# Shaping a minibinder for an SseB N-terminal domain

The target is an SseB protein N-terminal domain-containing protein from Cyanobacteriota.

Target sequence: MDLTQQIQALIDNAPADGTTPKMVEAIAPVLTTLASQLHHSDYHILQTLDQGWVVTTLSNRAQPEVEKNVVYAFPTLKDAADFQSNWDPQIIAMPVPVTHILFQMLALDTVNSTVFFDTPGNLTAGTEVRREDLQRLVQTQLQHTQSAPRSYPSNLPPDIA

Starting binder: PPLLRPIYPHQFGDDDDDDDDDDEDNHYYRRARYPSVYRYPGGLTPWEQFRLYLLRNHGIKFN

Backbone model:
Amino acid sequence: MDLTQQIQALIDNAPADGTTPKMVEAIAPVLTTLASQLHHSDYHILQTLDQGWVVTTLSNRAQPEVEKNVVYAFPTLKDAADFQSNWDPQIIAMPVPVTHILFQMLALDTVNSTVFFDTPGNLTAGTEVRREDLQRLVQTQLQHTQSAPRSYPSNLPPDIA
Amino acid sequence: PPLLRPIYPHQFGDDDDDDDDDDEDNHYYRRARYPSVYRYPGGLTPWEQFRLYLLRNHGIKFN
Repeated sequence: MDLTQQIQALIDNAPADGTTPKMVEAIAPVLTTLASQLHHSDYHILQTLDQGWVVTTLSNRAQPEVEKNVVYAFPTLKDAADFQSNWDPQIIAMPVPVTHILFQMLALDTVNSTVFFDTPGNLTAGTEVRREDLQRLVQTQLQHTQSAPRSYPSNLPPDIA
Repeated sequence: PPLLRPIYPHQFGDDDDDDDDDDEDNHYYRRARYPSVYRYPGGLTPWEQFRLYLLRNHGIKFN
């Protein structure tokens, strides 16, 4: 699926409450812009059978009190399988469209980042998208689309004349 | 503005190397091979969580 088709699928699956599909449409430019800078249209995400996303907690050697919660997105099923090393048979890898991963990050409130591995077979390098950066882009996008009608900015310029 | 960042993900497996490097990307490691699983608070569906995110962070209300 190309990015436009991915966004349409997201809209079509949204609750028919009159508002949620419009909000997906409003944030879609953020999702598609970020997705266009990533390397694959789909990634495999490790999930439980009840669709819980697997989160990996990273510790910091220099600051032992610091932790970072990461979701990994794999270009192939084999990459995901190699990562998990079969430690839990109830964990499966499911393909997810890249725009749907970015969309889901907004809801994953304990996750700091998603790391998208760029190259099949190479789990040593990837592209990180931080959740707080995504939230900031969404906030800016929603403020931009919520333009309020107004006359002149205050009375300053017209009243001077 | 692009917000994507290149990252060198941590090596999988044993991360017990004694490395004093101050590079931030080199300081992160997987503490254990057994990850956790995100659970939606209160059993919310992904769409309910998204709507809650919009309400709490952007003041958007739903029918």

Every structure and effect described here comes from computational prediction, and none has been measured.

## The first and third strands

Is P9->A/D15->W harmful or helpful to the starting binder? Neither, the prediction suggests, so we keep the original. In the binder's first strand, alanine gives up proline's contacts with target F117 and A125 but makes a backbone hydrogen bond with T124, perhaps an even trade. In the long loop, binder W15 loses aspartate's hydrogen bond to target R61 and only grazes it.

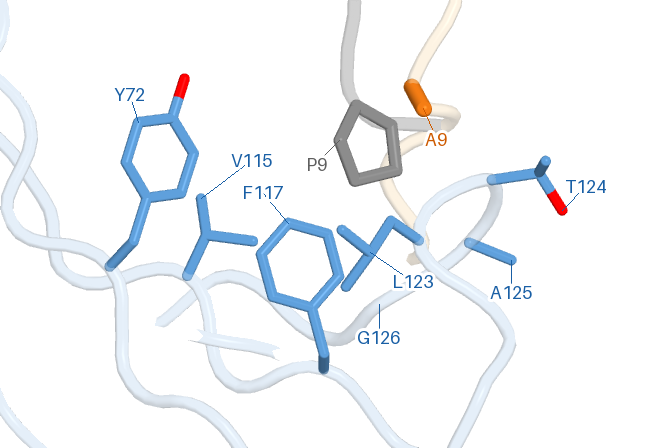
P9->A near target F117, T124 and A125, with the old side chain gray, the new one orange and target residues blue. In every panel, a dashed line is a polar contact in that particular model; the text follows the consensus of the predictions, so the two can differ.

Up, down or flat: where does I7->V/D15->E/H27->E take predicted binding? Flat, and nothing is kept. Binder V7 loses target T127 but still rests against V115 and E128 and pairs with the backbone of G126. Both loop glutamates lose the hydrogen bonds their predecessors made to target R61, which suggests those bonds are dispensable.

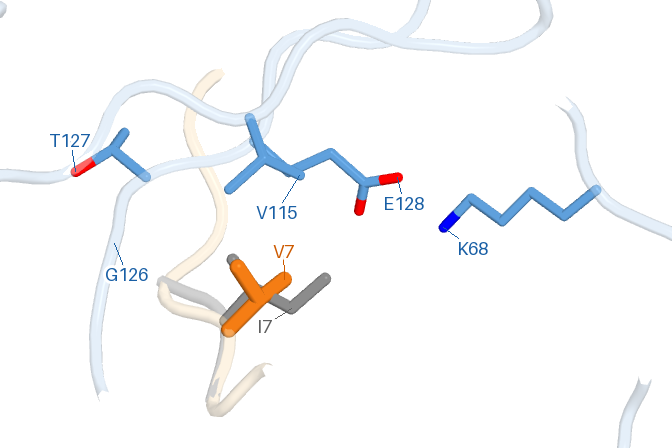
I7->V beside target V115, G126, T127 and E128.

Should H27->D/V37->I bind more tightly or more loosely than the best design so far? Neither; it is predicted to bind about as well, and we leave it. Binder D27 forms a salt bridge with target R61. In the third strand, the larger I37 adds target V54 to its contacts with T48 and G52. Both look attractive, yet the extra contacts bring no evident gain.

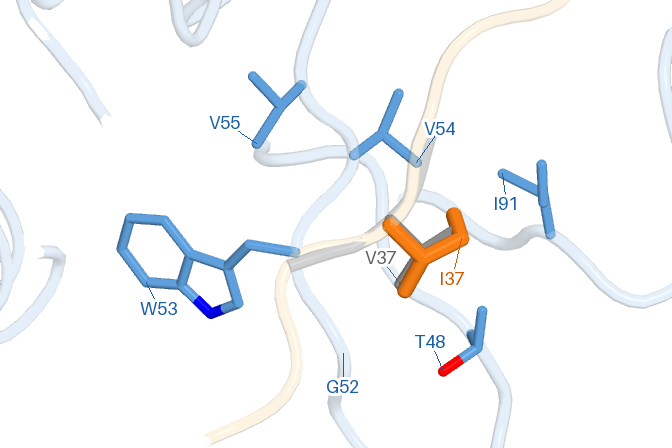
V37->I among target T48, G52 and V54.

Suppose we introduce H27->D/Y28->R/V37->I: what happens? Predicted binding stays put, so the starting design stands. Binder I37 again reaches target V54, but D27 now has no lasting partner. Binder R28 leaves tyrosine's site against target L58, N60 and K68 and bonds to the backbone of R61, bringing like charges together. This loop seems able to rearrange at little cost.

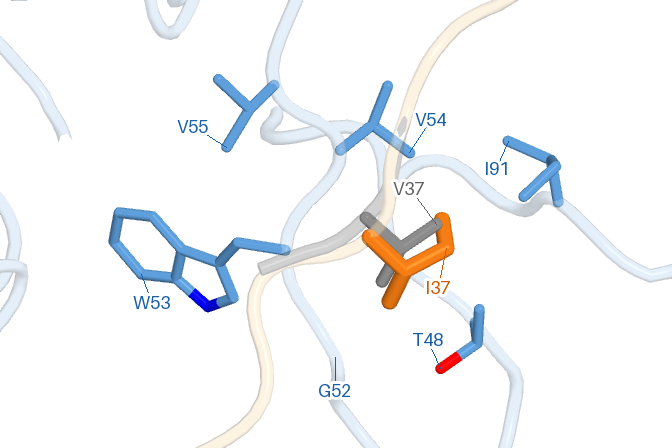
V37->I with target T48, G52, V54 and I91.

Is I7->V/P9->I/V37->I harmful or helpful? Helpful, by the prediction, and all three mutations go forward. Binder I9 reaches a largely hydrophobic pocket of target L58, Y72, V115 and F117. Unlike proline, it has a backbone NH to offer, and it hydrogen-bonds with target T124. Binder V7 preserves its contacts, while I37 adds target V54. Filling the pocket is a plausible explanation, but P9->I is not tested alone.

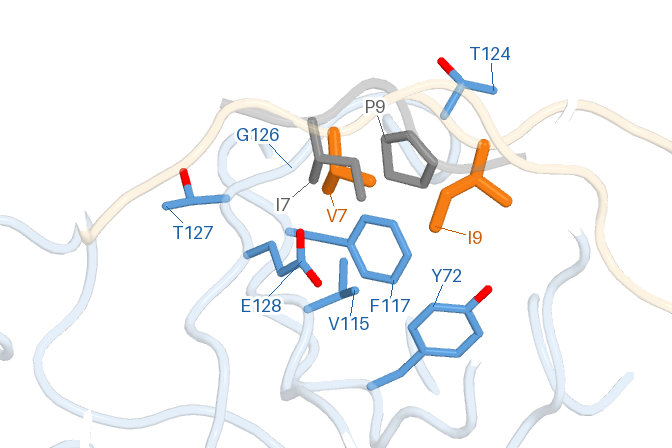
I7->V and P9->I against target Y72, V115, F117, T124 and G126.

## Charged and aromatic side chains along the strands

Up, down or flat for R5->I/R31->Y/R39->W? Far down in predicted binding, and we discard it. Binder R5, R31 and R39, spread along the strands and an adjoining loop, form salt bridges with target D133, E67 and D50 respectively. Neutral replacements cannot do that, which may explain the loss, but the model cannot place this candidate reliably enough to show new contacts.

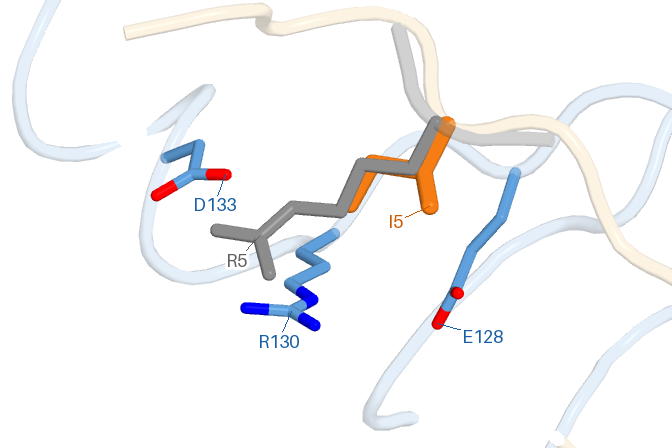
R5->I near target E128, R130 and D133.

Does Y28->H/Y29->S hold the target more tightly or more loosely? More loosely, the model predicts, so both tyrosines stay. At the entry to the second strand, binder Y28 lies against target L58, S59, N60 and K68 and hydrogen-bonds to K68; histidine sustains none of this. Binder S29 loses the backbone bond with target S59 and scarcely reaches R61. The smaller side chains probably leave this surface poorly covered.

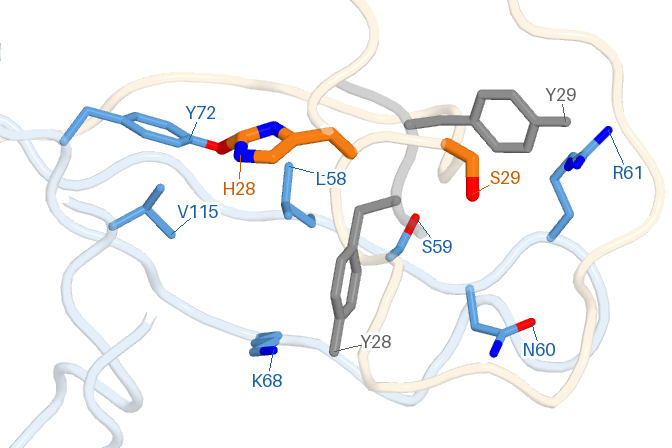
Y28->H and Y29->S near target L58, S59, N60, R61 and K68.

What happens if we introduce R33->Y/Y38->W? Predicted binding falls sharply, and neither mutation is kept. Binder R33, just past the second strand, has a salt bridge with target E67. In the third strand, binder Y38 hydrogen-bonds to target D109 and the backbone of A107. Removing the charge and swapping in a bulkier ring could each hurt, but no dependable complex emerges to tell us which.

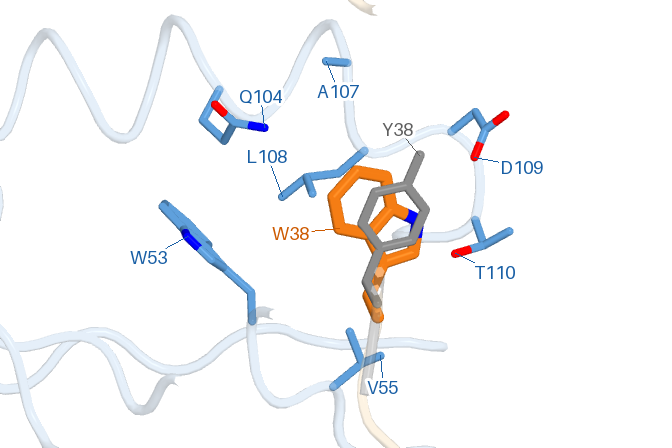
Y38->W near target W53, A107, L108, D109 and T110.

Is R5->K/Y28->L harmful or helpful? Very harmful, in the prediction, so we move on without it. Binder K5 keeps the backbone bond with target E128 and stays near the positive R130, but loses the salt bridge to D133. Binder L28 drops the hydrogen bond to target K68 and only skims the neighboring surface. Keeping charge or hydrophobicity apparently need not preserve fit, though we cannot divide the blame.

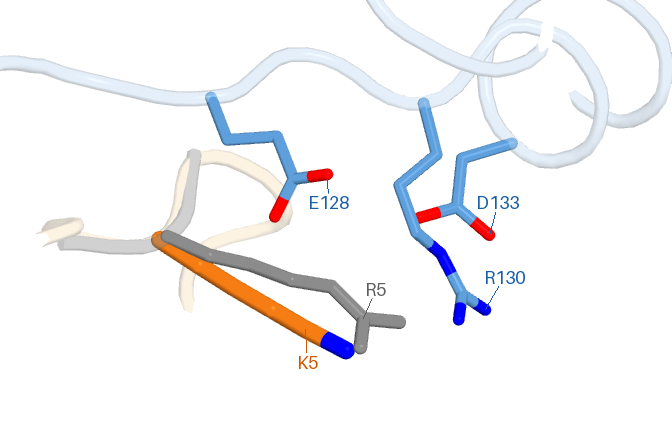
R5->K beside target E128, R130 and D133.

Up, down or flat for V7->I/H27->E? Flat, as modelled, and the best design so far is unchanged. Binder I7 keeps valine's contacts with target V115, G126 and E128, so either branched residue seems to fit. Binder E27 trades a side-chain hydrogen bond to target R61 for a salt bridge, again without an evident reward.

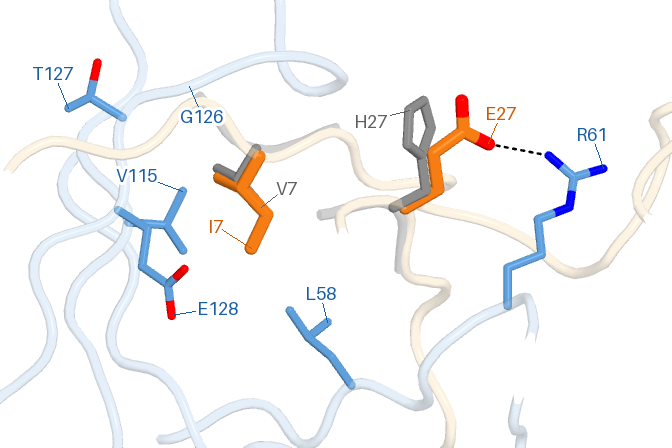
V7->I and H27->E with target R61, V115, G126 and E128.

## The helix and the strand pockets

Would L3->I/F50->D bind more tightly or more loosely? Far more loosely, by the prediction, and it is dropped. Binder L3, near the N-terminus, touches target L34, D133 and L137. On the binder's helix, F50 sits among target T20, M23, I27 and F103, a greasy setting that should suit a charged aspartate poorly. That remains an inference, since the candidate's placement is uncertain and L3 also changes.

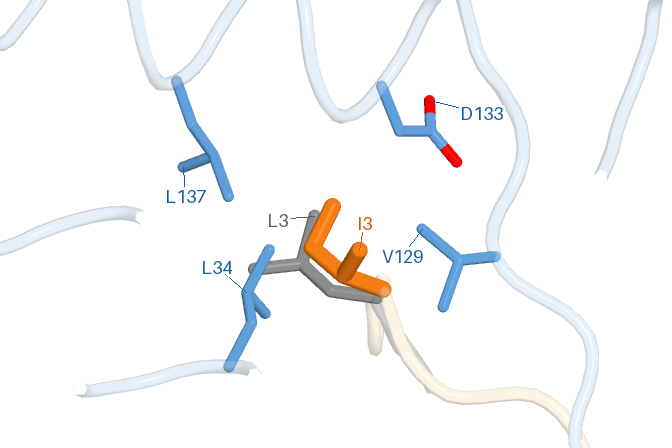
L3->I near target L34, V129, D133 and L137.

Now introduce P6->K/R30->Y: what happens? Predicted binding increases, and both mutations join the best design so far. Binder P6 hardly meets the target, whereas lysine reaches from the first strand to a salt bridge with target D118. Binder Y30 exchanges arginine's contact with target F83 for the L58, S59, N60 and K68 surface, hydrogen-bonding to K68 as binder Y28 did before. Either change could contribute. Binder R5 loses its bridge to target D133 here, so that bridge seems not to be essential.

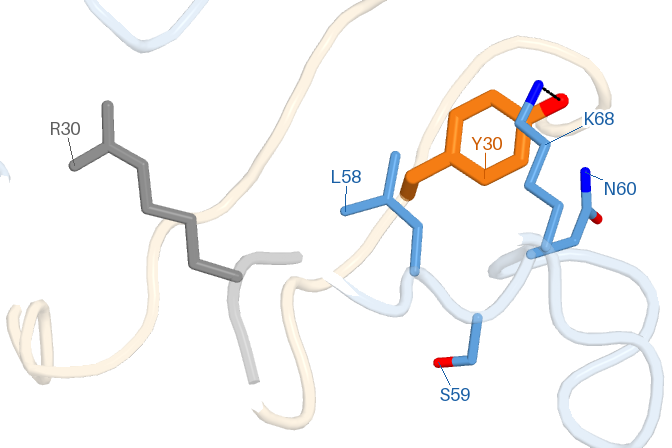
R30->Y against target L58, S59, N60 and K68, with the old binder laid onto the new pose.

Is I9->Y/Y34->N/I37->L harmful or helpful? Markedly harmful, the model suggests, so none is retained. Binder Y9 hydrogen-bonds to target Y72 but loses L58 and V115, while binder Q11 loses its own hold on Y72. The ring may fit the pocket poorly. Meanwhile, binder N34 gives up tyrosine's bonds to target T57 and E67, and L37 loses target G52.

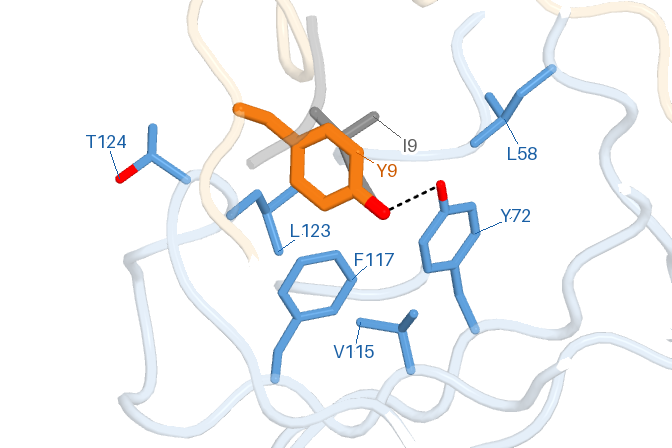
I9->Y among target L58, Y72, V115, F117 and T124.

Up, down or flat for Q11->F/S36->Y/I60->E? Steeply down, as predicted, and we set it aside. Just past the first strand, phenylalanine cannot replace binder Q11's hydrogen bonds to target Y72 and L123. Near the C-terminus, charged E60 loses isoleucine's hydrophobic contact with target M23. Binder Y36 gains hydrogen bonds to target N69 and T110, but neighboring Y38 loses its bond to D109.

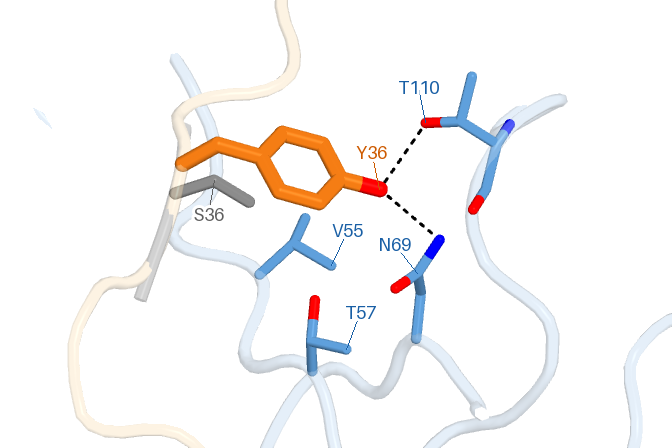
S36->Y beside target V55, N69 and T110.

Does I9->T/Y38->K/R56->Q bind more tightly or more loosely? Much more loosely in the model, so it goes no further. The binder shifts on the target. Its small, polar T9 keeps hydrogen bonds to the target backbone but loses the hydrophobic pocket. Binder K38 pairs with target V55 instead of W53 and loses tyrosine's contacts around A107 to V111. Helix position 56 has no persistent contact either way, making the strand mutations the likelier causes.

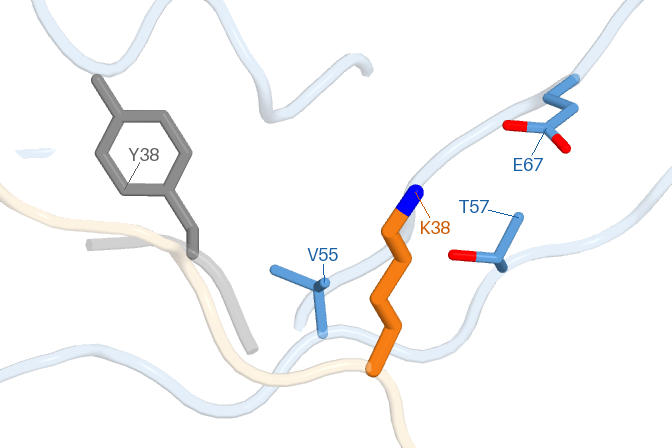
Y38->K near target V55, T57 and E67, with the old binder laid onto the new pose.

What happens with V7->F/W47->V? Predicted binding drops a long way, and we keep neither. On the helix, binder W47 fills a broad site formed by target L10, N13, A14, P15, T20, V24 and F103. Valine loses T20, V24 and the hydrogen bond to N13's backbone. Binder F7 reaches target L58 and K68, but I9 loses L58 and V115. We may be underfilling one site and crowding another.

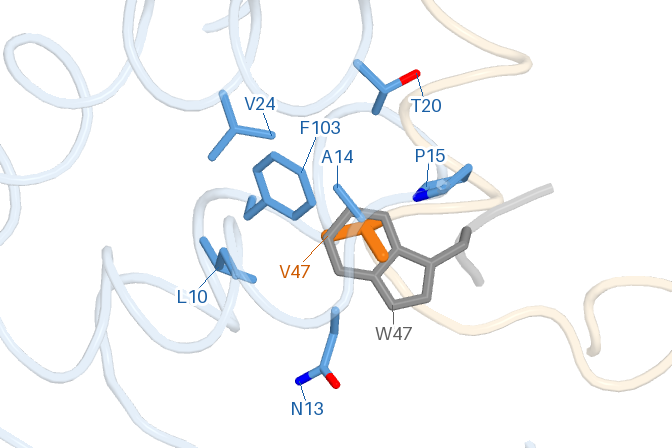
W47->V among target L10, N13, P15, T20, V24 and F103.

Is W47->R/F50->W/L54->V harmful or helpful? Harmful, going by the prediction, so the helix stays as it is. Binder R47 only brushes target P15. Binder W50 takes over part of the vacated site, at target L10, N13 and A14, perhaps softening the loss, but leaves M23 and I27. The shorter binder V54 also loses target M23 and touches T20 instead.

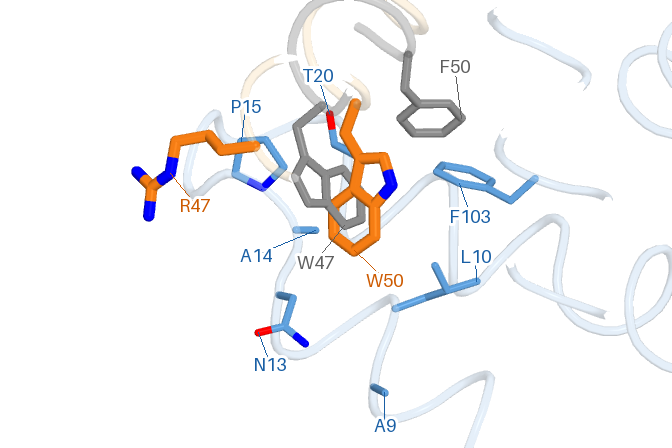
F50->W and W47->R near target L10, N13, A14, P15 and F103.

## The loops flanking the second strand

Up, down or flat for H27->N/R33->Y? Down, the model predicts, and neither is adopted. Binder N27 loses a backbone hydrogen bond to target N60, although binder N26 picks one up. Binder Y33 loses arginine's bonds to target T57 and S59 and finds no replacement. Since position 27 has tolerated other changes, position 33 is the stronger suspect, though it is not isolated.

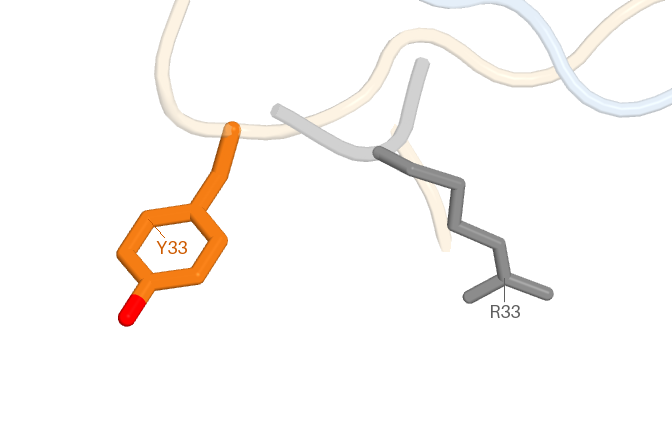
R33->Y, with the old binder laid onto the new pose and no target residue close enough to draw.

Would H27->E/Y34->R bind more tightly or more loosely? More tightly, by the prediction, and both mutations are kept. Binder E27 preserves the backbone bond to target N60, while R34 gives up tyrosine's bonds to T57 and E67 without a stable new partner. Nearby, binder P35 gains target F83, and R33 again bridges to E67. The mutated residues' own contacts do not explain the improvement.

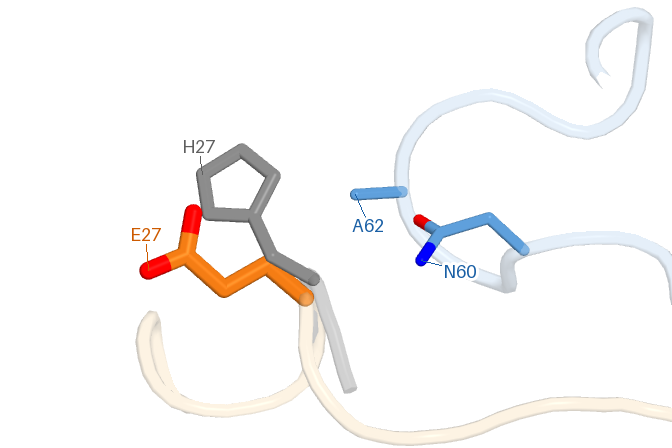
H27->E beside target N60 and A62.

## What this target wants

That last candidate is the best overall, predicted to bind far better than the start, with a confidently modelled interface. It carries P6->K/I7->V/P9->I/H27->E/R30->Y/Y34->R/V37->I.

Final binder: PPLLRKVYIHQFGDDDDDDDDDDEDNEYYYRARRPSIYRYPGGLTPWEQFRLYLLRNHGIKFN

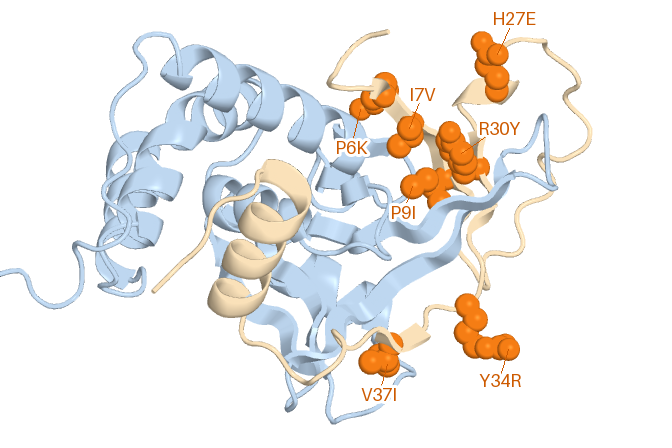
The whole final complex, with the target pale blue, the binder pale orange and side chains that differ from the start as orange spheres.

The predictions favor a binder whose strands pair with the target backbone at T124 to E128 and W53 to R61. On the first strand they favor arginine at 5, lysine at 6 facing target D118, valine or isoleucine at 7, and isoleucine at 9 in the hydrophobic pocket, followed by a hydrogen-bonding Q11. Further along, they favor binder Y30 against target K68, R33 and R39 opposite target E67 and D50, a branched residue at 37, and tyrosine at 38.

On the helix side, they favor large hydrophobic groups: binder W47 and F50 around target F103, and L54 and I60 over target M23. Binder positions 15 and 27 look comparatively tolerant, and salt bridges to target R61 bring no evident gain.

The predictions argue against shrinking or charging the helix's hydrophobic anchors, putting bulky rings at binder positions 7 or 9, and replacing the arginines that face acidic target residues. Because every candidate combines mutations, each single-position preference remains an inference.